# Fitting a nanobody to a patch of mixed charge

The target is a DUF3223 domain-containing protein from Roseobacteraceae, possibly one domain of a longer chain. The binder is a nanobody, numbered here sequentially along its chain. Structures and binding effects alike are computed: they are plausible, but nothing here has been measured.

Target sequence: MARAQPVNIGGIDFPKKSAALAHFRGILYRFEFEERISGADEEFLNAAIERHPDYLAKTGVGIEHFFVGRGDFGTRCFWIRRIDGTEVRFSFKSCV

Starting nanobody: DVQLQESGGGSVQAGGSLTLSCTASGLISRISTMGWYRQAPGKERELIATISSSRIIDYKDSVQGRFIITRDNTGDNTKSTVTLQMNRLKPEDTAVYYCNTLDEYTDVRTWGQGTRVTVSS

Co-folded model of the target and the binder:
């Protein structure tokens, strides 16, 4: 049996990566397409994006807010609206 | 960079048809997806249709069967054009329609300026 690999993201302790992925999916399906993410979910994503290997490129000039948008093949995806009005999507799997 | 030019908006009576066009120029080889969104007064911008470079198409349920999205490269592959043929238009289709593109490498989304469609009853 593989050992569980606990992970802490945004001050939340997950017993393994699959639990963290489920948390991201929970946020992803809580919002409509193009809807701004707010509250504790926004705070979590602000912490989570720092784990993304391309976080500087994704953040750009600064994050205004996160929202849910389209991913590949019609899936749901997290997006950043930057303070300069540009928008970029990112993979939450890259944050774990 | 990609530049977008939208056209084809206007006013039409219910039951009529309009064709919207959006031409992307510049670094079109980086475009993975082109799409049409719309925004009615007081509402959120909503997806209407998308088409990928491999011609995978997705429609919002309320327009499926009435709207047809197509995509083609023109000008010796210097331009990519997406067209939205809108048939059997209803007053609830009244909105500003926005074309967009997605950059394949950066995942950055670029919007057109929008074109107004008004459908009178």
């Amino acid at each position: 049996m593989a050992r569980a690999q606990p992970v802490n993201i945004g001050g939340i302790d997950f017993p393994k990566k699959s639990a963290a992925l489920a948390h991201f999916r929970g946020i992803l399906y809580r919002f409509e397409f193009e809807e701004r993410i707010s509250g504790a979910d926004e705070e979590f994503l602000n912490a989570a994006i720092e784990r993304h290997p391309d976080y500087l490129a994704k953040t750009g000039v600064g994050i205004e807010h996160f929202f849910v948008g389209r991913g590949d093949f019609g899936t749901r995806c997290f997006w950043i609206r930057r303070i300069d009005g540009t928008e970029v999507r990112f993979s939450f799997k890259s944050c774990v | 960079d990609v530049q977008l030019q939208e056209s084809g908006g206007g006013s039409v009576q219910a039951g009529g048809s309009l064709t919207l066009s959006c031409t992307a120029s510049g670094l079109i080889s980086r475009i993975s997806t082109m799409g049409w969104y719309r925004q009615a007064p007081g509402k959120e911008r909503e997806l209407i249709a998308t088409i990928s470079s491999s011609r995978i198409i997705d429609y919002k349920d309320s327009v499926q069967g009435r709207f047809i999205i197509t995509r083609d490269n023109t000008g010796d592959n210097t331009k990519s054009t997406v067209t939205l043929q809108m048939n059997r238009l209803k007053p609830e289709d009244t909105a500003v329609y926005y074309c967009n593109t997605l950059d394949e490498y950066t995942d950055v989304r670029t919007w057109g300026q929008g074109t107004r469609v008004t459908v009178s009853s």

The chemical problem is a surface that mixes opposite charges with greasy patches. The target offers positive side chains (K58, R70, R82, R89), negative ones (E34, E87), and hydrophobic or aromatic ones (F67, F73, W79, V88). A charge that loses water on binding needs a partner to repay the cost, and an exposed ring or aliphatic chain gains most from being covered. So a binder must match charge with charge and grease with grease, over a small area.

The starting nanobody meets this surface mostly with CDR3, helped by its framework: Y37 packs against the target's E34, L47 against its R70, and W111 hydrogen-bonds to its E87. Below, "the template" is the best design so far. Each variant is built from it and compared with it, and replaces it only if predicted to be better.

## 1. I56→L with R109→K

Problem: One change swaps similar aliphatic side chains at position 56 in CDR2. The other, in CDR3, exchanges one positive side chain for another. Does keeping the character of each residue keep the binding?

Solution: Predicted affinity decreases greatly, and the template stays. I56 has no steady target contact, but R109 forms salt bridges with the target's E34 and E87, packs on its W79, and shares a backbone-to-backbone hydrogen bond with E87. The model cannot place the variant reliably. Lysine also carries a positive charge, so charge alone does not explain the loss, and the pairing leaves the two changes unseparated.

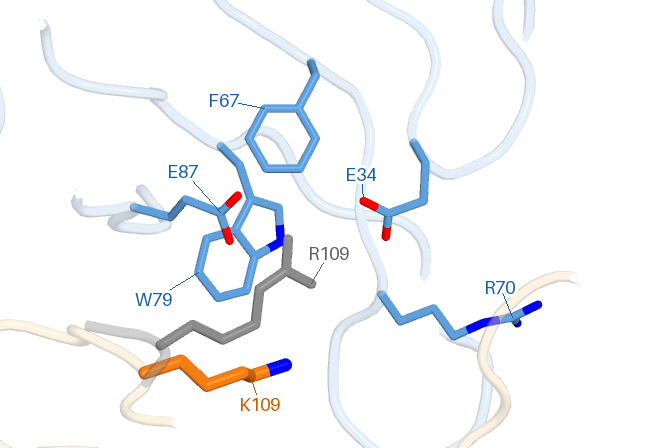
Close-up of R109→K with the target's E34, F67, R70, W79 and E87; the old side chain is gray, the new one orange and the target's residues blue. Each close-up shows one of several predicted models, with close polar atoms joined by dashes; the description keeps to bonds found in a majority of the models.

## 2. T106→Y

Problem: Position 106 is in CDR3 and holds a small polar threonine. What happens when a large aromatic side chain takes its place?

Solution: The change is predicted to be deleterious, so the template is kept. T106 makes only slight contact with the target's K58 and V88, and the variant has no trustworthy modelled pose. Tyrosine is much larger than threonine, so crowding is a possible reason, though the contacts cannot confirm it.

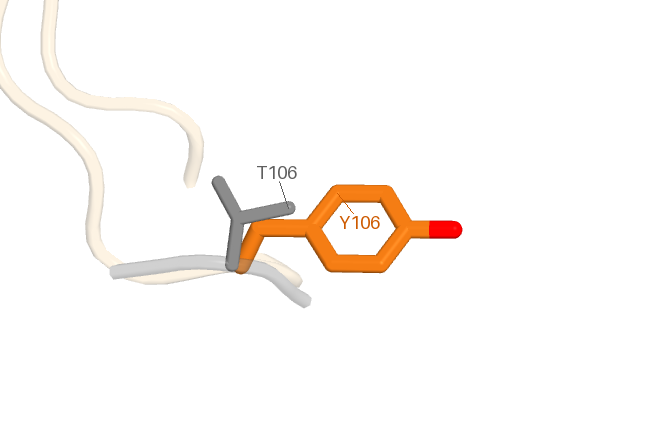
Close-up of T106→Y, with no target residue close enough to be drawn.

## 3. T106→D with D107→A

Problem: This variant in effect moves a negative charge one place along CDR3, adding an acid at 106 and removing one at 107. Can the neighbor take over the job?

Solution: No: predicted affinity decreases greatly, and the template is unchanged. D107 forms salt bridges with the target's K58 and R89, packs on R89, and has a backbone-to-backbone hydrogen bond with it. Alanine has no charge to offer those two positive residues, which probably contributes to the loss. The variant's pose is unreliable, and the share due to each change is unknown.

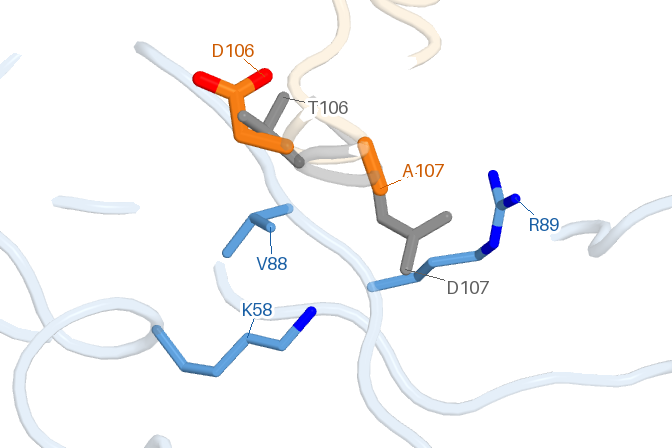
Close-up of T106→D and D107→A with the target's K58, V88 and R89.

## 4. I56→Y with I57→L

Problem: Two neighboring isoleucines in CDR2 change, one to an aromatic residue with a hydroxyl group, the other to leucine. Is there anything nearby for them to use?

Solution: The pair is predicted to be beneficial and becomes the new template. Neither isoleucine has a steady target contact. Y56 now packs on the target's F73 and hydrogen-bonds to that residue's backbone, while L57 still touches nothing steadily. The new aromatic contact likely accounts for much of the gain, but the two changes are not tested apart.

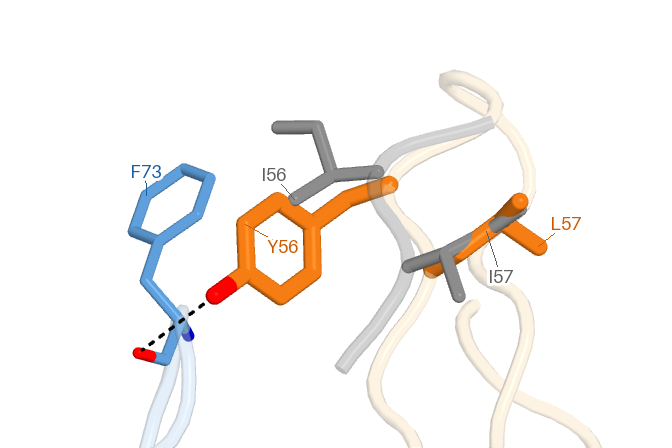
Close-up of I56→Y and I57→L with the target's F73.

## 5. R55→G

Problem: R55, also in CDR2, is long and positively charged. Glycine has no side chain at all. Does the template need this arginine?

Solution: The change is predicted to be neutral, and the template keeps R55. Neither residue has a steady contact with the target, which fits the absence of any clear effect.

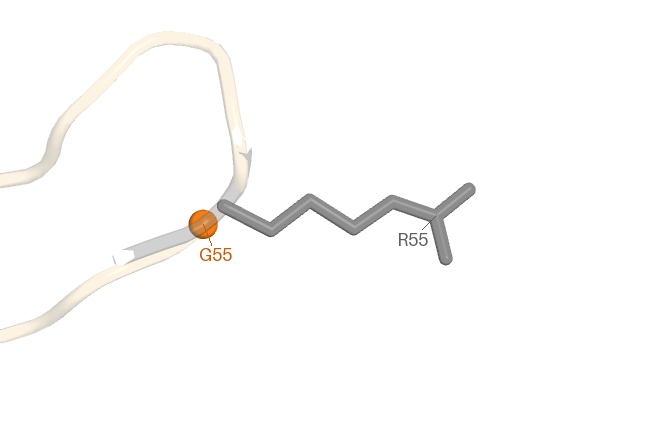
Close-up of R55→G, with no target residue close enough to be drawn.

## 6. D58→E

Problem: Aspartate and glutamate carry the same charge, but glutamate is longer by one carbon. Does that matter at position 58 of the binder's CDR2?

Solution: Predicted affinity increases, and E58 joins the template. D58 already forms a salt bridge with the target's R70. E58 keeps it and also packs on R70. As this is a single change, the predicted gain belongs to it, and the longer side chain's extra contact is a likely reason.

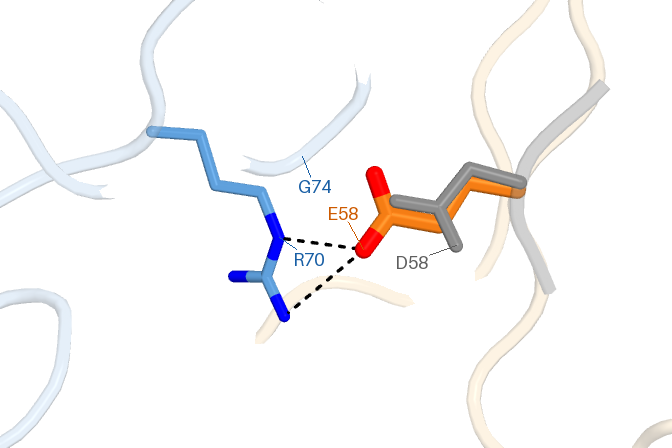
Close-up of D58→E with the target's R70 and G74.

## 7. E58→D with T106→S and D107→G

Problem: All three changes shorten a side chain: one in CDR2, two in CDR3. How well does the template tolerate being trimmed?

Solution: Poorly: the variant is predicted to be strongly deleterious, and the template stands. Before the change, E58 pairs with and packs on the target's R70, T106 lightly touches K58 and V88, and D107 bridges K58 and R89. Afterwards no placement can be relied on. Glycine cannot supply the charge of D107, a likely part of the loss, but the three effects remain entangled.

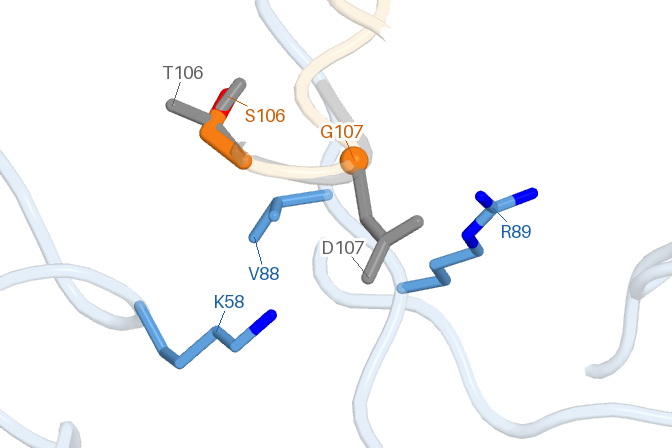
Close-up of T106→S and D107→G with the target's K58, V88 and R89.

## 8. I28→V with D107→E and V108→M

Problem: Here CDR1 loses a carbon at position 28, while CDR3 gets a longer acid at 107 and a longer hydrophobic side chain at 108. What does the combination do?

Solution: Predicted affinity increases, and all three changes enter the template. E107 retains every listed contact of D107: the salt bridges with the target's K58 and R89, and the packing and backbone hydrogen bond with R89. M108 packs on T86 as well as V88, where V108 reached only V88. Position 28 has no steady contact before or after, and Y37 loses its packing on E34. Methionine's wider hydrophobic contact may help, but nothing isolates it.

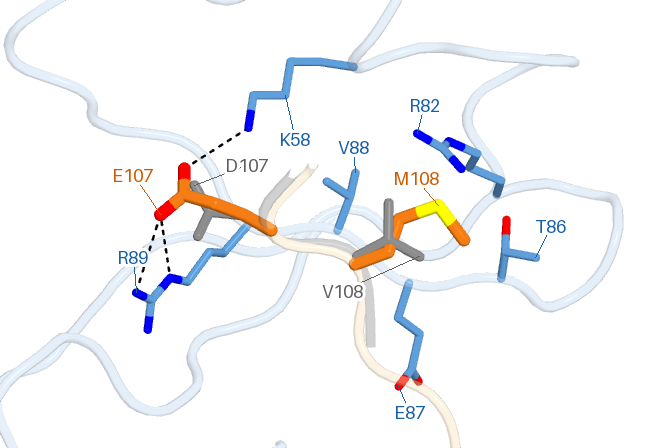
Close-up of D107→E and V108→M with the target's K58, R82, T86, E87, V88 and R89.

## 9. Y56→L with E58→Q and L102→I

Problem: CDR2 loses an aromatic ring at 56 and a negative charge at 58, while L102 in CDR3 becomes its isomer. Can other contacts make up for this?

Solution: Predicted affinity decreases greatly, so the template remains. L56 still packs on the target's F73 but loses the hydrogen bond to its backbone. Q58 gives up the salt bridge with R70, and instead packs on F73 and hydrogen-bonds to its backbone. I102 packs on W79, which L102 only grazes, along with R89. The lost charge pairing is a plausible cause, though not an isolated one.

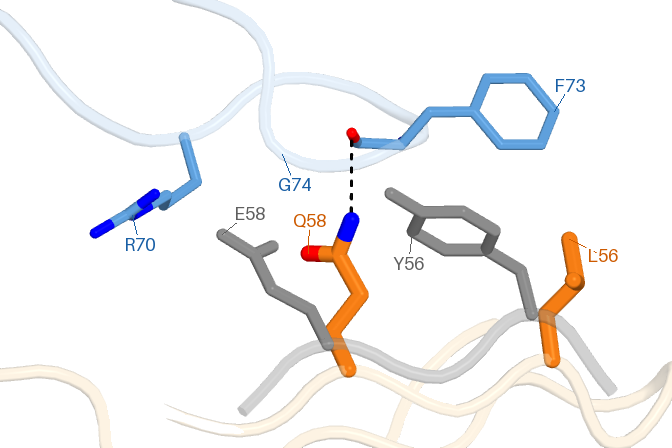
Close-up of Y56→L and E58→Q with the target's R70, F73 and G74.

## 10. Y56→L with L102→I and T106→R

Problem: E58 now stays in place, and a positive arginine enters CDR3 at 106. Does the template accept this set?

Solution: It does not: the variant is predicted to be strongly deleterious and is set aside. L56 packs on the target's F73 without tyrosine's hydrogen bond, and I102 packs on W79. R106 makes the same slight contact with K58 and V88 as T106 did. Putting a positive charge near the positive K58 may be unfavorable, but the loss of Y56 is an equally open explanation.

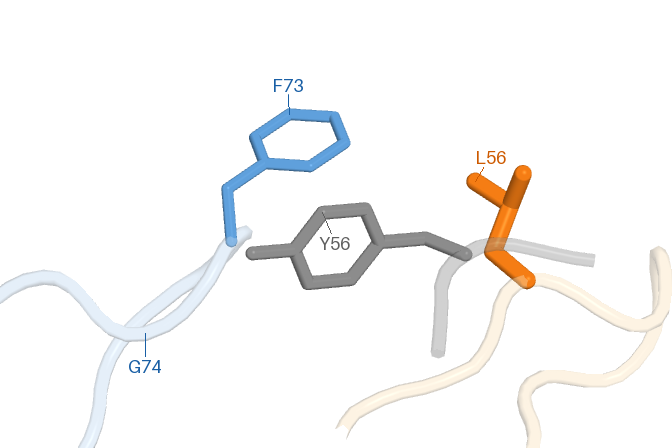
Close-up of Y56→L with the target's F73 and G74.

## 11. R109→Q

Problem: Glutamine is polar and fairly long, but neutral. Tested alone, can it stand in for the arginine in CDR3?

Solution: Predicted affinity decreases greatly, and R109 stays. In the current template it bridges the target's E34 and E87, packs on F67 and W79, and keeps its backbone hydrogen bond with E87. Glutamine cannot form a salt bridge, which probably explains much of the loss. The model offers no dependable pose for the variant.

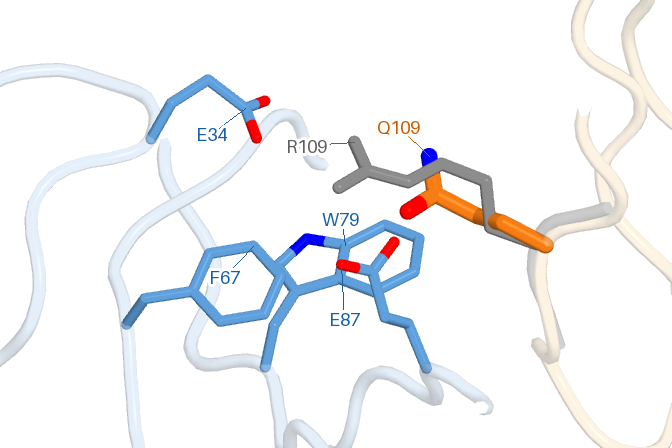
Close-up of R109→Q, laid onto the earlier design's pose, with the target's E34, F67, W79 and E87.

## 12. Y56→W with L102→H and T106→V

Problem: One aromatic residue replaces another in CDR2, while CDR3 swaps a hydrophobic residue for histidine and a polar one for valine. Where does the balance fall?

Solution: The variant is predicted to be deleterious, and the template is retained. W56 packs on the target's F73 but lacks tyrosine's hydrogen bond. H102 packs on W79, and V106 grazes only V88. Elsewhere, S32 gains a hydrogen bond to the target's D72 and M108 packs on E87. These gains do not rescue the prediction, and the contacts do not show which change is to blame.

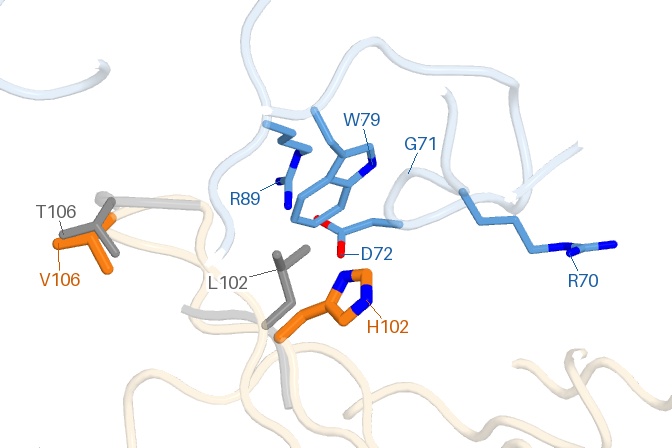
Close-up of L102→H and T106→V with the target's R70, G71, D72, W79 and R89.

## 13. L102→T with R109→I

Problem: In CDR3, a hydrophobic residue becomes polar at 102 and a charged one becomes hydrophobic at 109. Can grease replace charge beside the target's aromatic residues?

Solution: Predicted affinity decreases greatly, leaving the template as it was. Isoleucine might still cover F67 or W79, but it cannot pair with E34 and E87 as R109 does. That is a likely reason, though L102→T may contribute. The variant has no reliable pose.

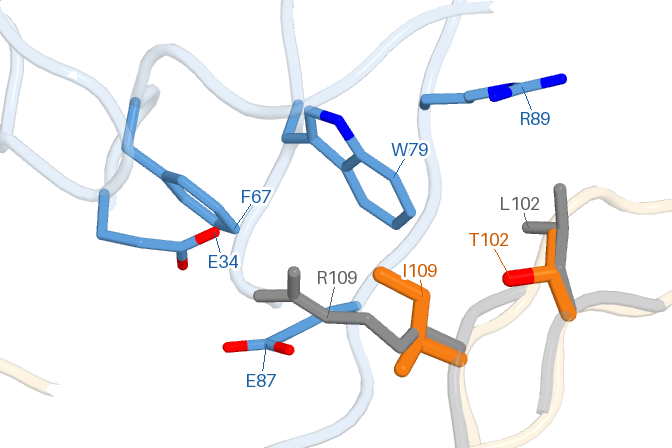
Close-up of L102→T and R109→I, laid onto the earlier design's pose, with the target's E34, F67, W79, E87 and R89.

## 14. Y56→W with L102→I

Problem: Tryptophan returns at 56, this time with isoleucine at 102 and T106 untouched. Does this pairing change the outcome?

Solution: It is predicted to be neutral, and the template keeps Y56 and L102. W56 loses the hydrogen bond to the backbone of the target's F73 but packs on both F73 and G74. I102 packs on W79 and R89, which L102 only grazes. Broader packing may offset the lost hydrogen bond.

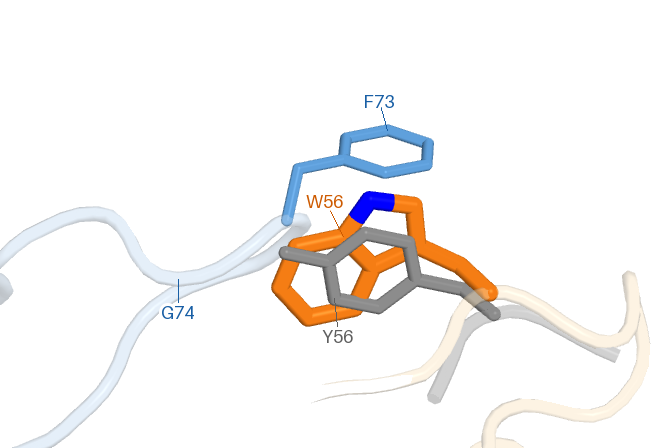
Close-up of Y56→W with the target's F73 and G74.

## 15. E58→D with R109→Q

Problem: One change shortens an acid in CDR2, and the other neutralizes R109 in CDR3. What does the pair do?

Solution: The pair is predicted to be strongly deleterious, and the template holds. E58 bridges the target's R70, and R109 bridges E34 and E87. R109→Q alone already brings a large predicted loss, so it could account for this one, and what E58→D adds cannot be read. Once more the modelled pose is not dependable.

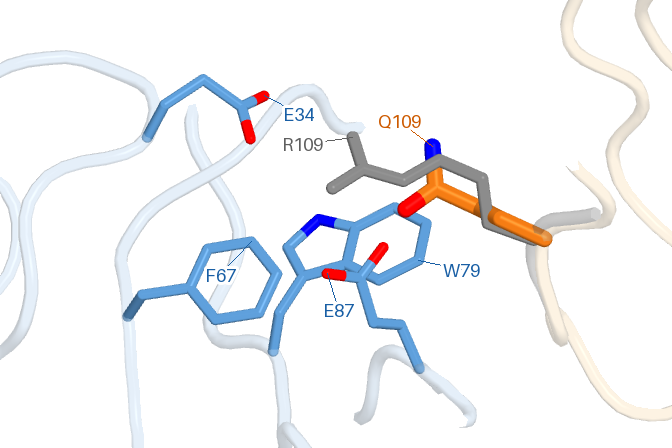
Close-up of R109→Q, laid onto the earlier design's pose, with the target's E34, F67, W79 and E87.

## 16. M108→Y with R109→F

Problem: Two aromatic residues enter CDR3 side by side, near the target's own rings. Is more aromatic surface an advantage here?

Solution: Predicted affinity decreases greatly, and neither change is kept. M108 packs on the target's T86 and V88, while R109 combines packing on F67 and W79 with salt bridges to E34 and E87. Phenylalanine has no charge for those acids, a probable cause of the loss. The effect of M108→Y stays hidden, and the pose is uncertain.

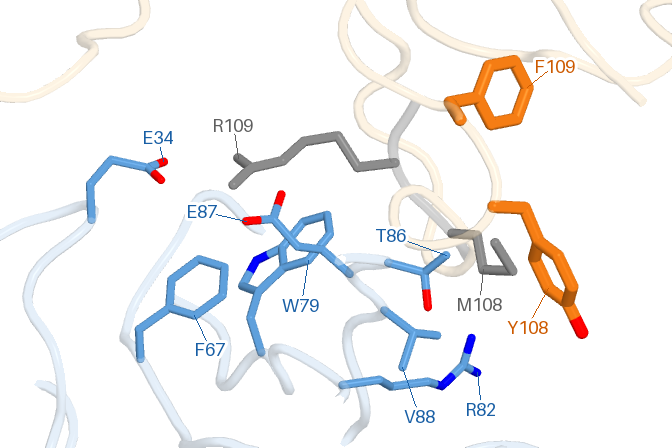
Close-up of M108→Y and R109→F, laid onto the earlier design's pose, with the target's E34, F67, W79, R82, T86, E87 and V88.

## 17. Y56→F with L102→M and R109→P

Problem: Y56 loses only its hydroxyl group, L102 becomes a more flexible hydrophobic residue, and R109 becomes proline. Does the interface survive?

Solution: The variant is predicted to be strongly deleterious, so the template stands. Proline cannot replace R109's charge pairing with the target's E34 and E87, which likely matters most. Without a dependable pose, the effects of Y56→F and L102→M cannot be judged.

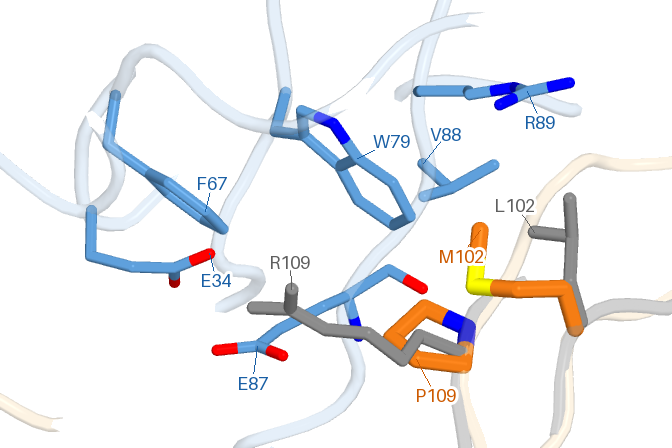
Close-up of L102→M and R109→P, laid onto the earlier design's pose, with the target's E34, F67, W79, E87, V88 and R89.

## The final design

The best design is the template set by variant 8. It carries I28→V, I56→Y, I57→L, D58→E, D107→E and V108→M, and its predicted affinity is much higher than that of the starting nanobody.

Final nanobody: DVQLQESGGGSVQAGGSLTLSCTASGLVSRISTMGWYRQAPGKERELIATISSSRYLEYKDSVQGRFIITRDNTGDNTKSTVTLQMNRLKPEDTAVYYCNTLDEYTEMRTWGQGTRVTVSS

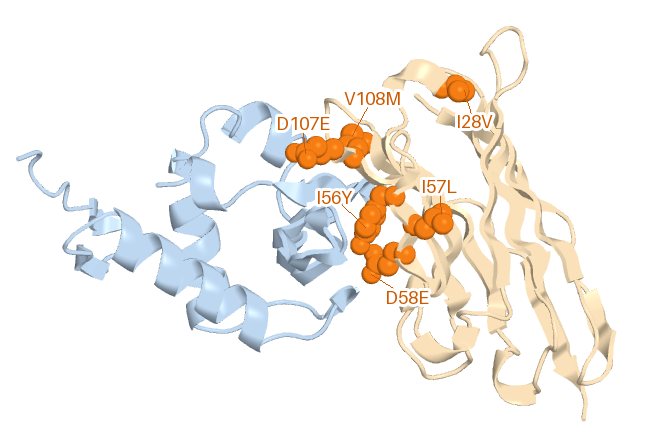
The whole final complex, with the target in pale blue, the binder in pale orange, and the side chains that differ from the start as orange spheres.

## What this target wants from a binder

The predictions favor a binder that answers each charge on the target with its opposite and covers the hydrophobic surface in between.

Position 109 is the clearest case. Arginine pairs with the target's E34 and E87 while packing on F67 and W79. Every replacement tried comes with a large predicted loss, and glutamine shows it alone. Lysine fares no better, though it was tested only alongside another change, so a positive charge by itself may not be enough.

Position 107 appears to want an acid facing K58 and R89. Aspartate and glutamate both make these contacts, while alanine and glycine appear only in variants with large predicted losses, always with other changes. At position 58, an acid pairs with R70, and glutamate is predicted to be better than aspartate in a direct comparison.

Position 56 favors a large aromatic side chain against F73. Tyrosine serves well, and tryptophan looks equivalent when paired with isoleucine at 102. Leucine appears only in variants that lose heavily, though never alone. At 108, a hydrophobic side chain suits T86 and V88, with methionine's advantage over valine likely but unisolated. In the framework, L47 packs on R70 and W111 hydrogen-bonds to E87; neither was varied.

What to avoid, on these predictions, is neutralizing R109, removing the acid at 107, or placing a bulky tyrosine at 106. No replacement for T106 comes out ahead, though only tyrosine was tried alone. R55 makes no steady contact and seems free to change.